Recognition of a bacterial cupin by an antibody Fv

An aspartate on a loop of the target, a bacterial cupin, lies among the heavy-chain loops of the starting antibody Fv, where it takes part in ion pairing, hydrogen bonding and packing. The light chain meets a separate, largely nonpolar patch. All structures here are computed, and every gain, loss or preservation of binding is a prediction rather than a measurement.

Target sequence: MYLHKEIDSIEAVPQKAGKGVSMKMLLSPDESPNFAMRNFIIEAGGHMPLHTNAIEHEQYVISGRALVQIGDKRVEAKAGDIFLIPSGVAHSYETLGDESYSFLCLVPNCEDCITIIK

Starting Fv: VH: QVQLVQSGAEVRKPGASVTVSCKTSGYTSTFYRIVWVRQAPGQGLEWMGVIHSHAGKTYFAQKFKGRVTLTRDTSTSTVFMELSSLRSDDTAIYYCARLELDERTGYPSRGLEFWGQGTLVTVSS VL: DIVMTQSPLSLPVTPGEAASISCRSSQSLDQFFDDIKLDWYLQKPGQSPQLLIYLVSNRATGVPHRFSGSGSGTEFTLKISRVEAEDVGVYYCMQSLNGYTFGQGTKVEIK

A model of the two together, with the target as the first chain:
Amino acid sequence: MYLHKEIDSIEAVPQKAGKGVSMKMLLSPDESPNFAMRNFIIEAGGHMPLHTNAIEHEQYVISGRALVQIGDKRVEAKAGDIFLIPSGVAHSYETLGDESYSFLCLVPNCEDCITIIK
Amino acid sequence: QVQLVQSGAEVRKPGASVTVSCKTSGYTSTFYRIVWVRQAPGQGLEWMGVIHSHAGKTYFAQKFKGRVTLTRDTSTSTVFMELSSLRSDDTAIYYCARLELDERTGYPSRGLEFWGQGTLVTVSS
Amino acid sequence: DIVMTQSPLSLPVTPGEAASISCRSSQSLDQFFDDIKLDWYLQKPGQSPQLLIYLVSNRATGVPHRFSGSGSGTEFTLKISRVEAEDVGVYYCMQSLNGYTFGQGTKVEIK
Repeated sequence: MYLHKEIDSIEAVPQKAGKGVSMKMLLSPDESPNFAMRNFIIEAGGHMPLHTNAIEHEQYVISGRALVQIGDKRVEAKAGDIFLIPSGVAHSYETLGDESYSFLCLVPNCEDCITIIK
Repeated sequence: QVQLVQSGAEVRKPGASVTVSCKTSGYTSTFYRIVWVRQAPGQGLEWMGVIHSHAGKTYFAQKFKGRVTLTRDTSTSTVFMELSSLRSDDTAIYYCARLELDERTGYPSRGLEFWGQGTLVTVSS
Repeated sequence: DIVMTQSPLSLPVTPGEAASISCRSSQSLDQFFDDIKLDWYLQKPGQSPQLLIYLVSNRATGVPHRFSGSGSGTEFTLKISRVEAEDVGVYYCMQSLNGYTFGQGTKVEIK
């Protein structure tokens, strides 16, 4: 059964970690059998601190700019950039400039995955 | 009001299979999970598996992998649990329970709030 | 699989006294963004289990304020401030971070 949604109709929900972080659940594990699709938004002056996940993340930058750390690399991300963050690799985000940093984050649905917190 | 009604008691011989149904009603949402839990006589609660109602995705406790099949019929809001290769120690009450999802976040918003009445499955020679 | 271990397994109480039940997980249930997925259930004699506490500390609909939950990481506690006769039954913790695994149960009974 197919689903069709408009991203602007989905409410961004504030997140407990980081500063100025919110998330829209675009396609959940209960809507999509193999992947979840999320939109993270980090306000100007905001950040998401260094952490790891047990699963890989595929990301696409919708808008804004951020300093993104992936392992020992630092990249200034902008709209249109694409990232693969491997399982277990530490990563962080710091929004640059006066515009929110907004990106899509796709993750596999996994029966034995555990989110690792540092 | 959400309600879960399970099929009636079953008696089986070792080596057979059994299917327990769980029909849910009273929904305002089509997105939920059904968790299957059993309880042997005098024992605690033991998780068997879960099915996501819309996506159809299933996950199983390690102990039951290969013996349990979970399916659903979305047109009747019914889920089915089949346990195969039955043994006498599979004698238990089998429960279905429903996990609601928060439509804002897409994550579970509460625990297993709604439970079926239980189905006794007796395995004896 | 995450293993949940409860103590005590048997808890005789006098009505009006406080009671406390511990639950330990084999690995941390903390999450970076999400609430900790630790629930408490009560199974009264002859009944299906019923939800008491979800996400560590939230009371389910209709659950009296004498029930409270707390904890983080691997250590969780259910407290009953003043036990009443209708509180008898078996109490279970359950984690739903990975799978839906229950503790062994704690049988609370009036002595």

Residues are numbered sequentially along each chain, not by an antibody scheme, and the aspartate is target D30. Each mutant is made from and compared with the incumbent, the best design so far.

The first mutant combines heavy R33Q with light Q31W. Heavy R33 forms a salt bridge with target D30, while light Q31 grazes target I117. The modelled interface deteriorates sharply, and no reliable pose emerges. Glutamine cannot supply the charge that complements D30, a plausible cause, although the bulky tryptophan may also interfere.

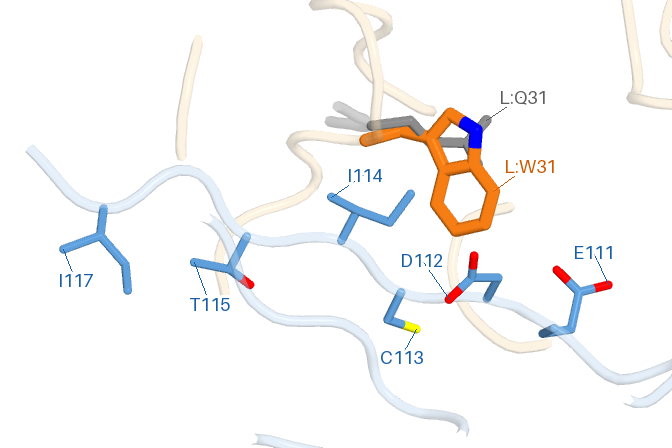
Light Q31W near target I114, T115 and I117, with the old side chain gray, the new one orange and target residues blue. Here and below, any dashes link polar atoms that lie close in one sampled model; the discussion ignores those that don't recur across predictions.

Heavy Y59Q is paired with light D30F. The tyrosine rests against target C110 and E111, and the light-chain aspartate skims target T115 and I117. This mutant is a poorer predicted binder. Glutamine keeps only E111, phenylalanine settles on I117, and other contacts shift, with heavy H52 losing its hydrogen bond to the target P29 backbone. The new nonpolar contacts apparently fail to repay these losses.

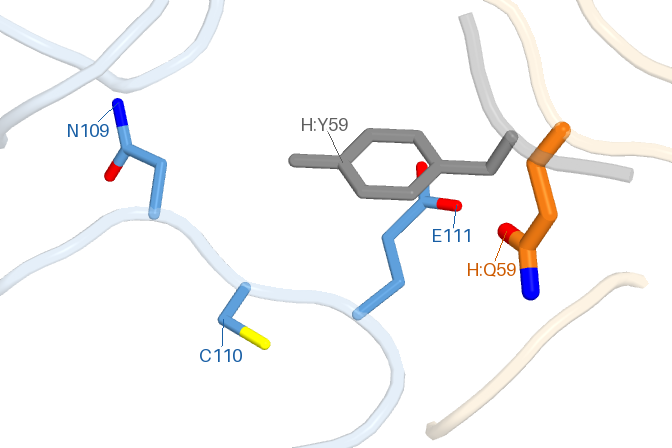
Heavy Y59Q beside target N109, C110 and E111.

Heavy H52Y, made with light Q31N, replaces a histidine that hydrogen-bonds to target D30 and the P29 backbone; light Q31 has only its marginal contact with target I117. The prediction is essentially unchanged, and the starting design stays. Tyrosine packs against P29 and D30, perhaps making up in surface what it loses in hydrogen bonds, while asparagine just reaches target T115.

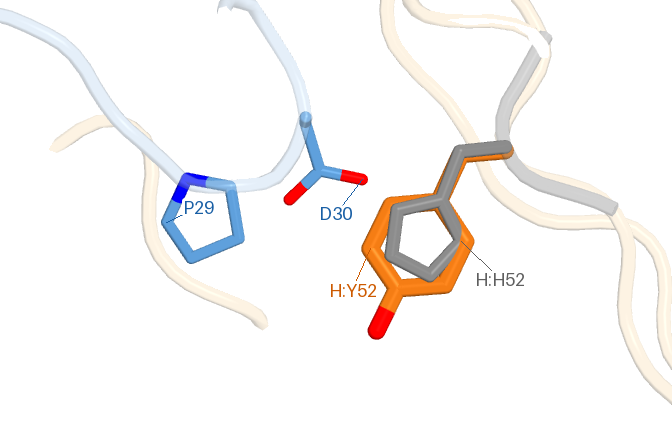
Heavy H52Y beside target P29 and D30.

The same heavy H52Y, replacing the same hydrogen-bonding histidine, is next combined with light D34G, at a position with no persistent target contact. The calculation favors this pair, which becomes the incumbent. Tyrosine again covers target P29 and D30, and glycine makes no steady contact. The contacts do not explain the difference from the previous mutant; a more flexible or less acidic light-chain loop is one possibility.

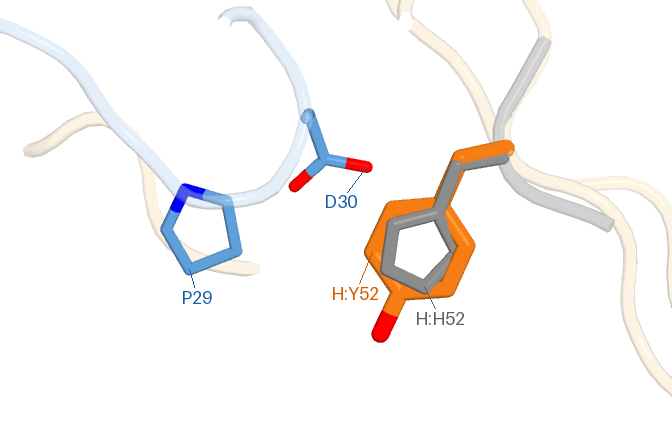
Heavy H52Y with target P29 and D30, in the mutant also carrying light D34G.

Heavy R104K and Y107Q alter the third heavy-chain loop, where arginine forms a salt bridge with target E11 and tyrosine lies on target M23 and M25. The modelled interface holds level, and neither mutation is kept. Both new side chains only brush the former partners, suggesting that these interactions contribute little.

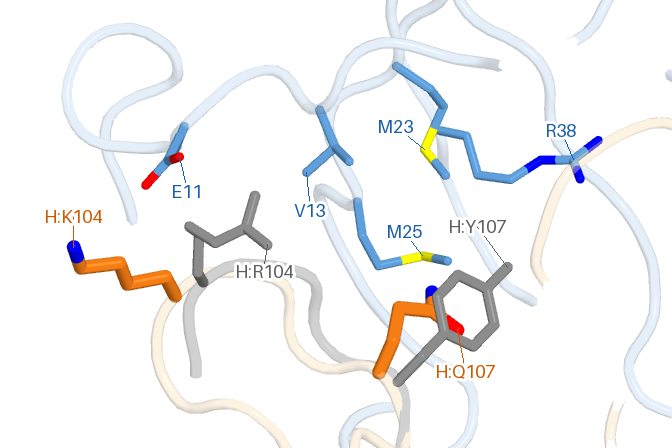
Heavy R104K and Y107Q near target E11, M23 and M25.

Heavy H54F and A55T change neighbors in the second heavy-chain loop. The histidine touches target M1 and E31, while the alanine touches target P33 and makes a backbone hydrogen bond with target D30. This mutant comes out ahead in the prediction, and both mutations are carried forward. Phenylalanine adds target L3 to the histidine's contacts, and threonine, though the hydrogen bond is gone, packs along target E31, S32 and P33. Fuller coverage of the surface probably helps, with the credit undivided between them.

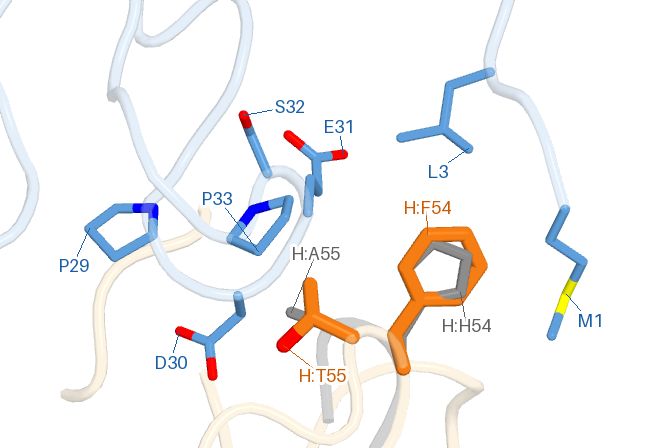
Heavy H54F and A55T with target M1, L3 and the loop from P29 to P33.

Heavy T55S trims that threonine, and heavy Y59R replaces the tyrosine resting on target E111. The calculation disfavors the combination. Serine barely reaches target D30 and P33, whereas arginine gains salt bridges to target E111 and D112. Exposed ion pairs must compete with water and may be worth less than the packing given up.

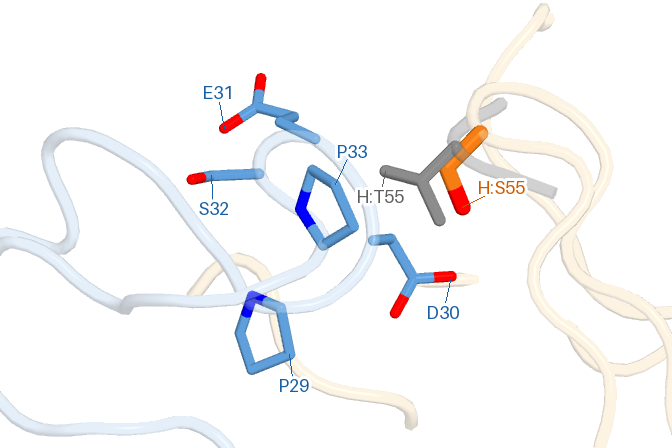
Heavy T55S beside target residues P29 to P33.

Heavy R33G removes the side chain paired with target D30, and heavy Y107F removes a hydroxyl from the ring on target M23 and M25. Predicted binding falls steeply, with no dependable placement of the Fv. Since position 107 has already accepted a more drastic change, the missing arginine is the likelier cause.

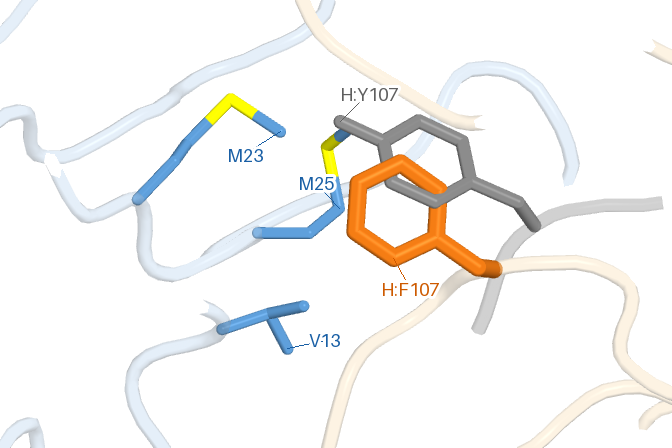
Heavy Y107F near target V13, M23 and M25.

A triple mutant brings together heavy Y107L, heavy P108K and light N98S. The tyrosine lies on target M23 and M25, the proline has no steady contact, and the asparagine grazes target E111 and D112. The calculation finds little difference, so the incumbent remains. Leucine moves to target E31, lysine finds no partner, and serine hydrogen-bonds to the E111 backbone. E111 also engages heavy R33, heavy Y52 and light Y100, but salt bridges to target E11 and K16 disappear. Gains and losses seem to cancel.

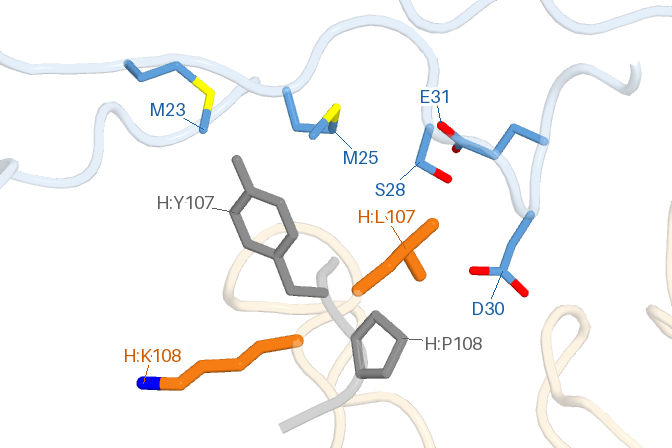
Heavy Y107L and P108K near target M23, M25 and E31.

Heavy R33M again alters the partner of target D30, this time alongside light G99S, at a glycine with no lasting target contact. The mutant comes out far behind in the prediction and yields no trustworthy pose. Methionine offers length without charge. Every replacement of R33 has had a companion mutation, but their shared outcome points strongly to the salt bridge.

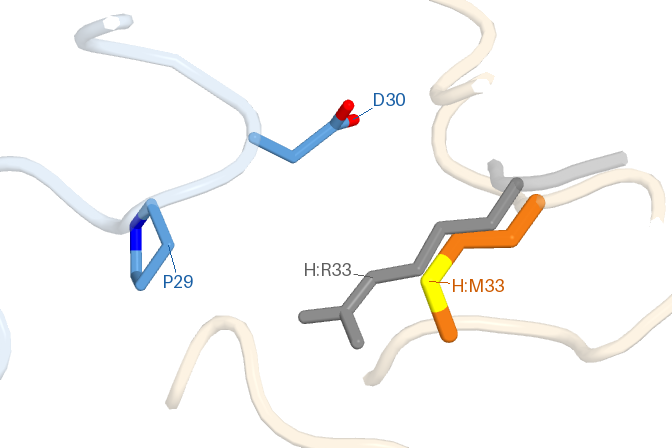
Heavy R33M beside target P29 and D30.

Heavy R104Q and light D35G neutralize the partners of target E11 and K16, respectively, while light F32Y adds a hydroxyl to a ring touching target A17, M48, P49 and H51. The modelled interface deteriorates. Both salt bridges vanish, tyrosine retains only H51, and light F33 loses A17. Because the preceding triple mutant shed the same bridges without net cost, disturbed packing on this nonpolar patch is the more likely explanation.

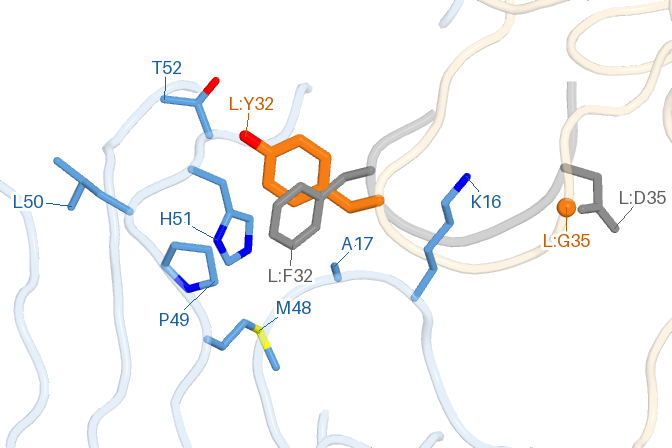
Light F32Y and D35G near target K16, A17, M48, P49 and H51.

Heavy L101A, heavy Y107K and light F32I follow. The leucine packs against target D30, the tyrosine against target M23 and M25, and the phenylalanine against target A17, M48, P49 and H51. The result is a better predicted binder, and all three mutations enter the incumbent. The pose shifts: alanine still touches D30, lysine has no steady contact, and isoleucine keeps A17, P49 and H51. Heavy R104 leaves target E11 for E31. Reduced bulk may let the Fv seat more comfortably, but no single mutation can be credited.

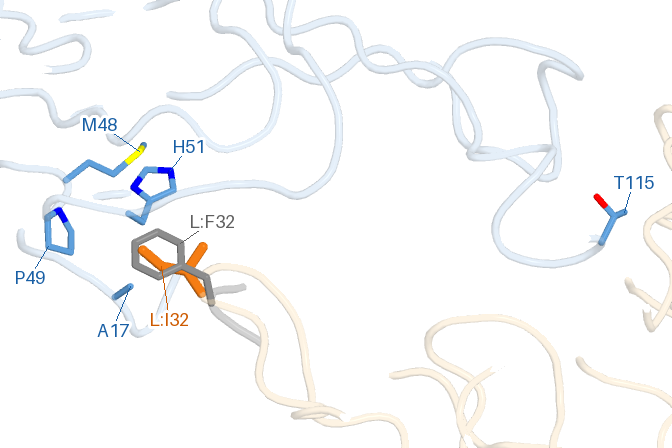
Light F32I with target A17, M48, P49 and H51.

Heavy F54G removes the ring on target M1, L3 and E31, while light I32F restores phenylalanine where isoleucine meets target A17, P49 and H51. This mutant is disfavored by the calculation. The pose moves again, and phenylalanine regains target M48, but glycine only skims target M1 and D30, and heavy R104 loses E31. Lost packing at position 54 and the return of the larger light-chain residue may both contribute.

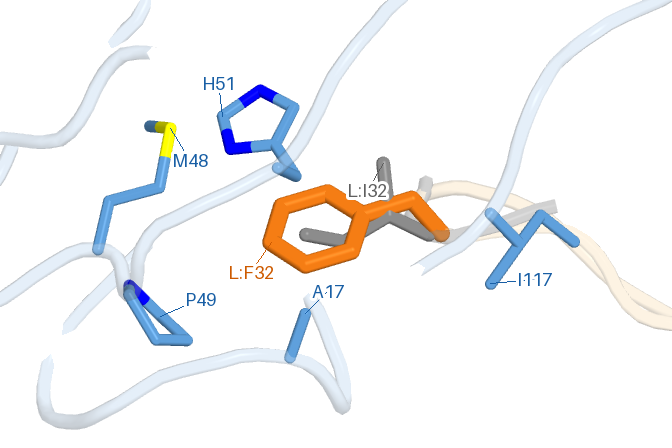
Light I32F with target A17, M48, P49 and H51.

Heavy Y52D replaces the ring on target P29 and D30, and light I32L changes the branching of the residue on target A17, P49 and H51. The mutant is a much poorer predicted binder, for which no convincing pose is found. A carboxylate facing target D30 should be repelled, making it a likelier cause than the conservative leucine.

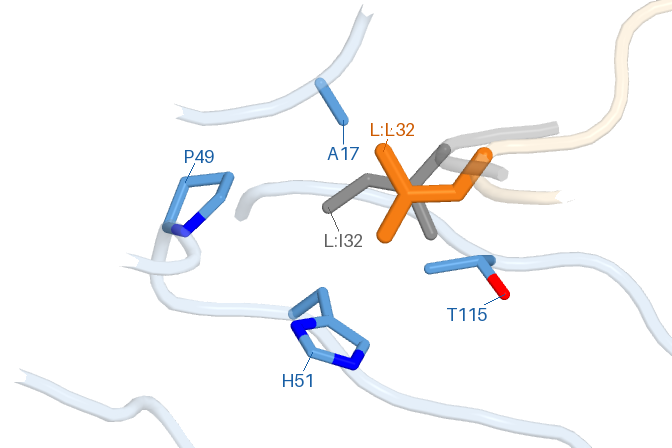
Light I32L near target A17, P49 and H51.

The best design overall carries heavy H52Y, H54F, A55T, L101A and Y107K with light F32I and D34G. It is predicted to bind far better than the starting Fv, through a confidently modelled interface.

Final Fv: VH: QVQLVQSGAEVRKPGASVTVSCKTSGYTSTFYRIVWVRQAPGQGLEWMGVIYSFTGKTYFAQKFKGRVTLTRDTSTSTVFMELSSLRSDDTAIYYCARLEADERTGKPSRGLEFWGQGTLVTVSS VL: DIVMTQSPLSLPVTPGEAASISCRSSQSLDQIFGDIKLDWYLQKPGQSPQLLIYLVSNRATGVPHRFSGSGSGTEFTLKISRVEAEDVGVYYCMQSLNGYTFGQGTKVEIK

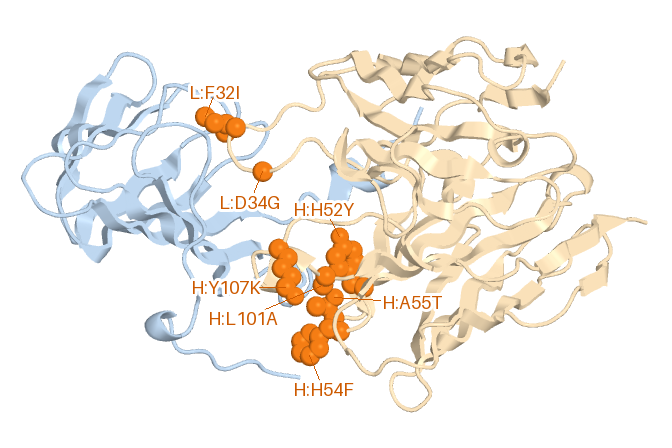
The final complex, with the target pale blue, the binder pale orange and side chains that differ from the start as orange spheres.

The predictions favor a binder centered on the target loop from P29 to P33. Heavy R33 supplies the positive charge for target D30, with tyrosine at heavy 52 covering P29 and D30, phenylalanine at heavy 54 reaching target M1 and L3, and threonine at heavy 55 lying along E31 to P33. Alanine suffices at heavy 101, and heavy R104 pairs with target E31. Heavy Y59 rests on target E111, and neither mutant replacing it is favored. On the light chain, nonpolar side chains suit the second patch, with I32 on target A17, P49 and H51, and F33 on target Q15, A17, F40 and M48. Contacts with target E11, K16, M23 and M25 appear dispensable. Although no mutation was tested alone, the calculations argue against neutralizing heavy R33, placing an acid at heavy 52, shrinking heavy 54 or 55, or putting tyrosine at light 32.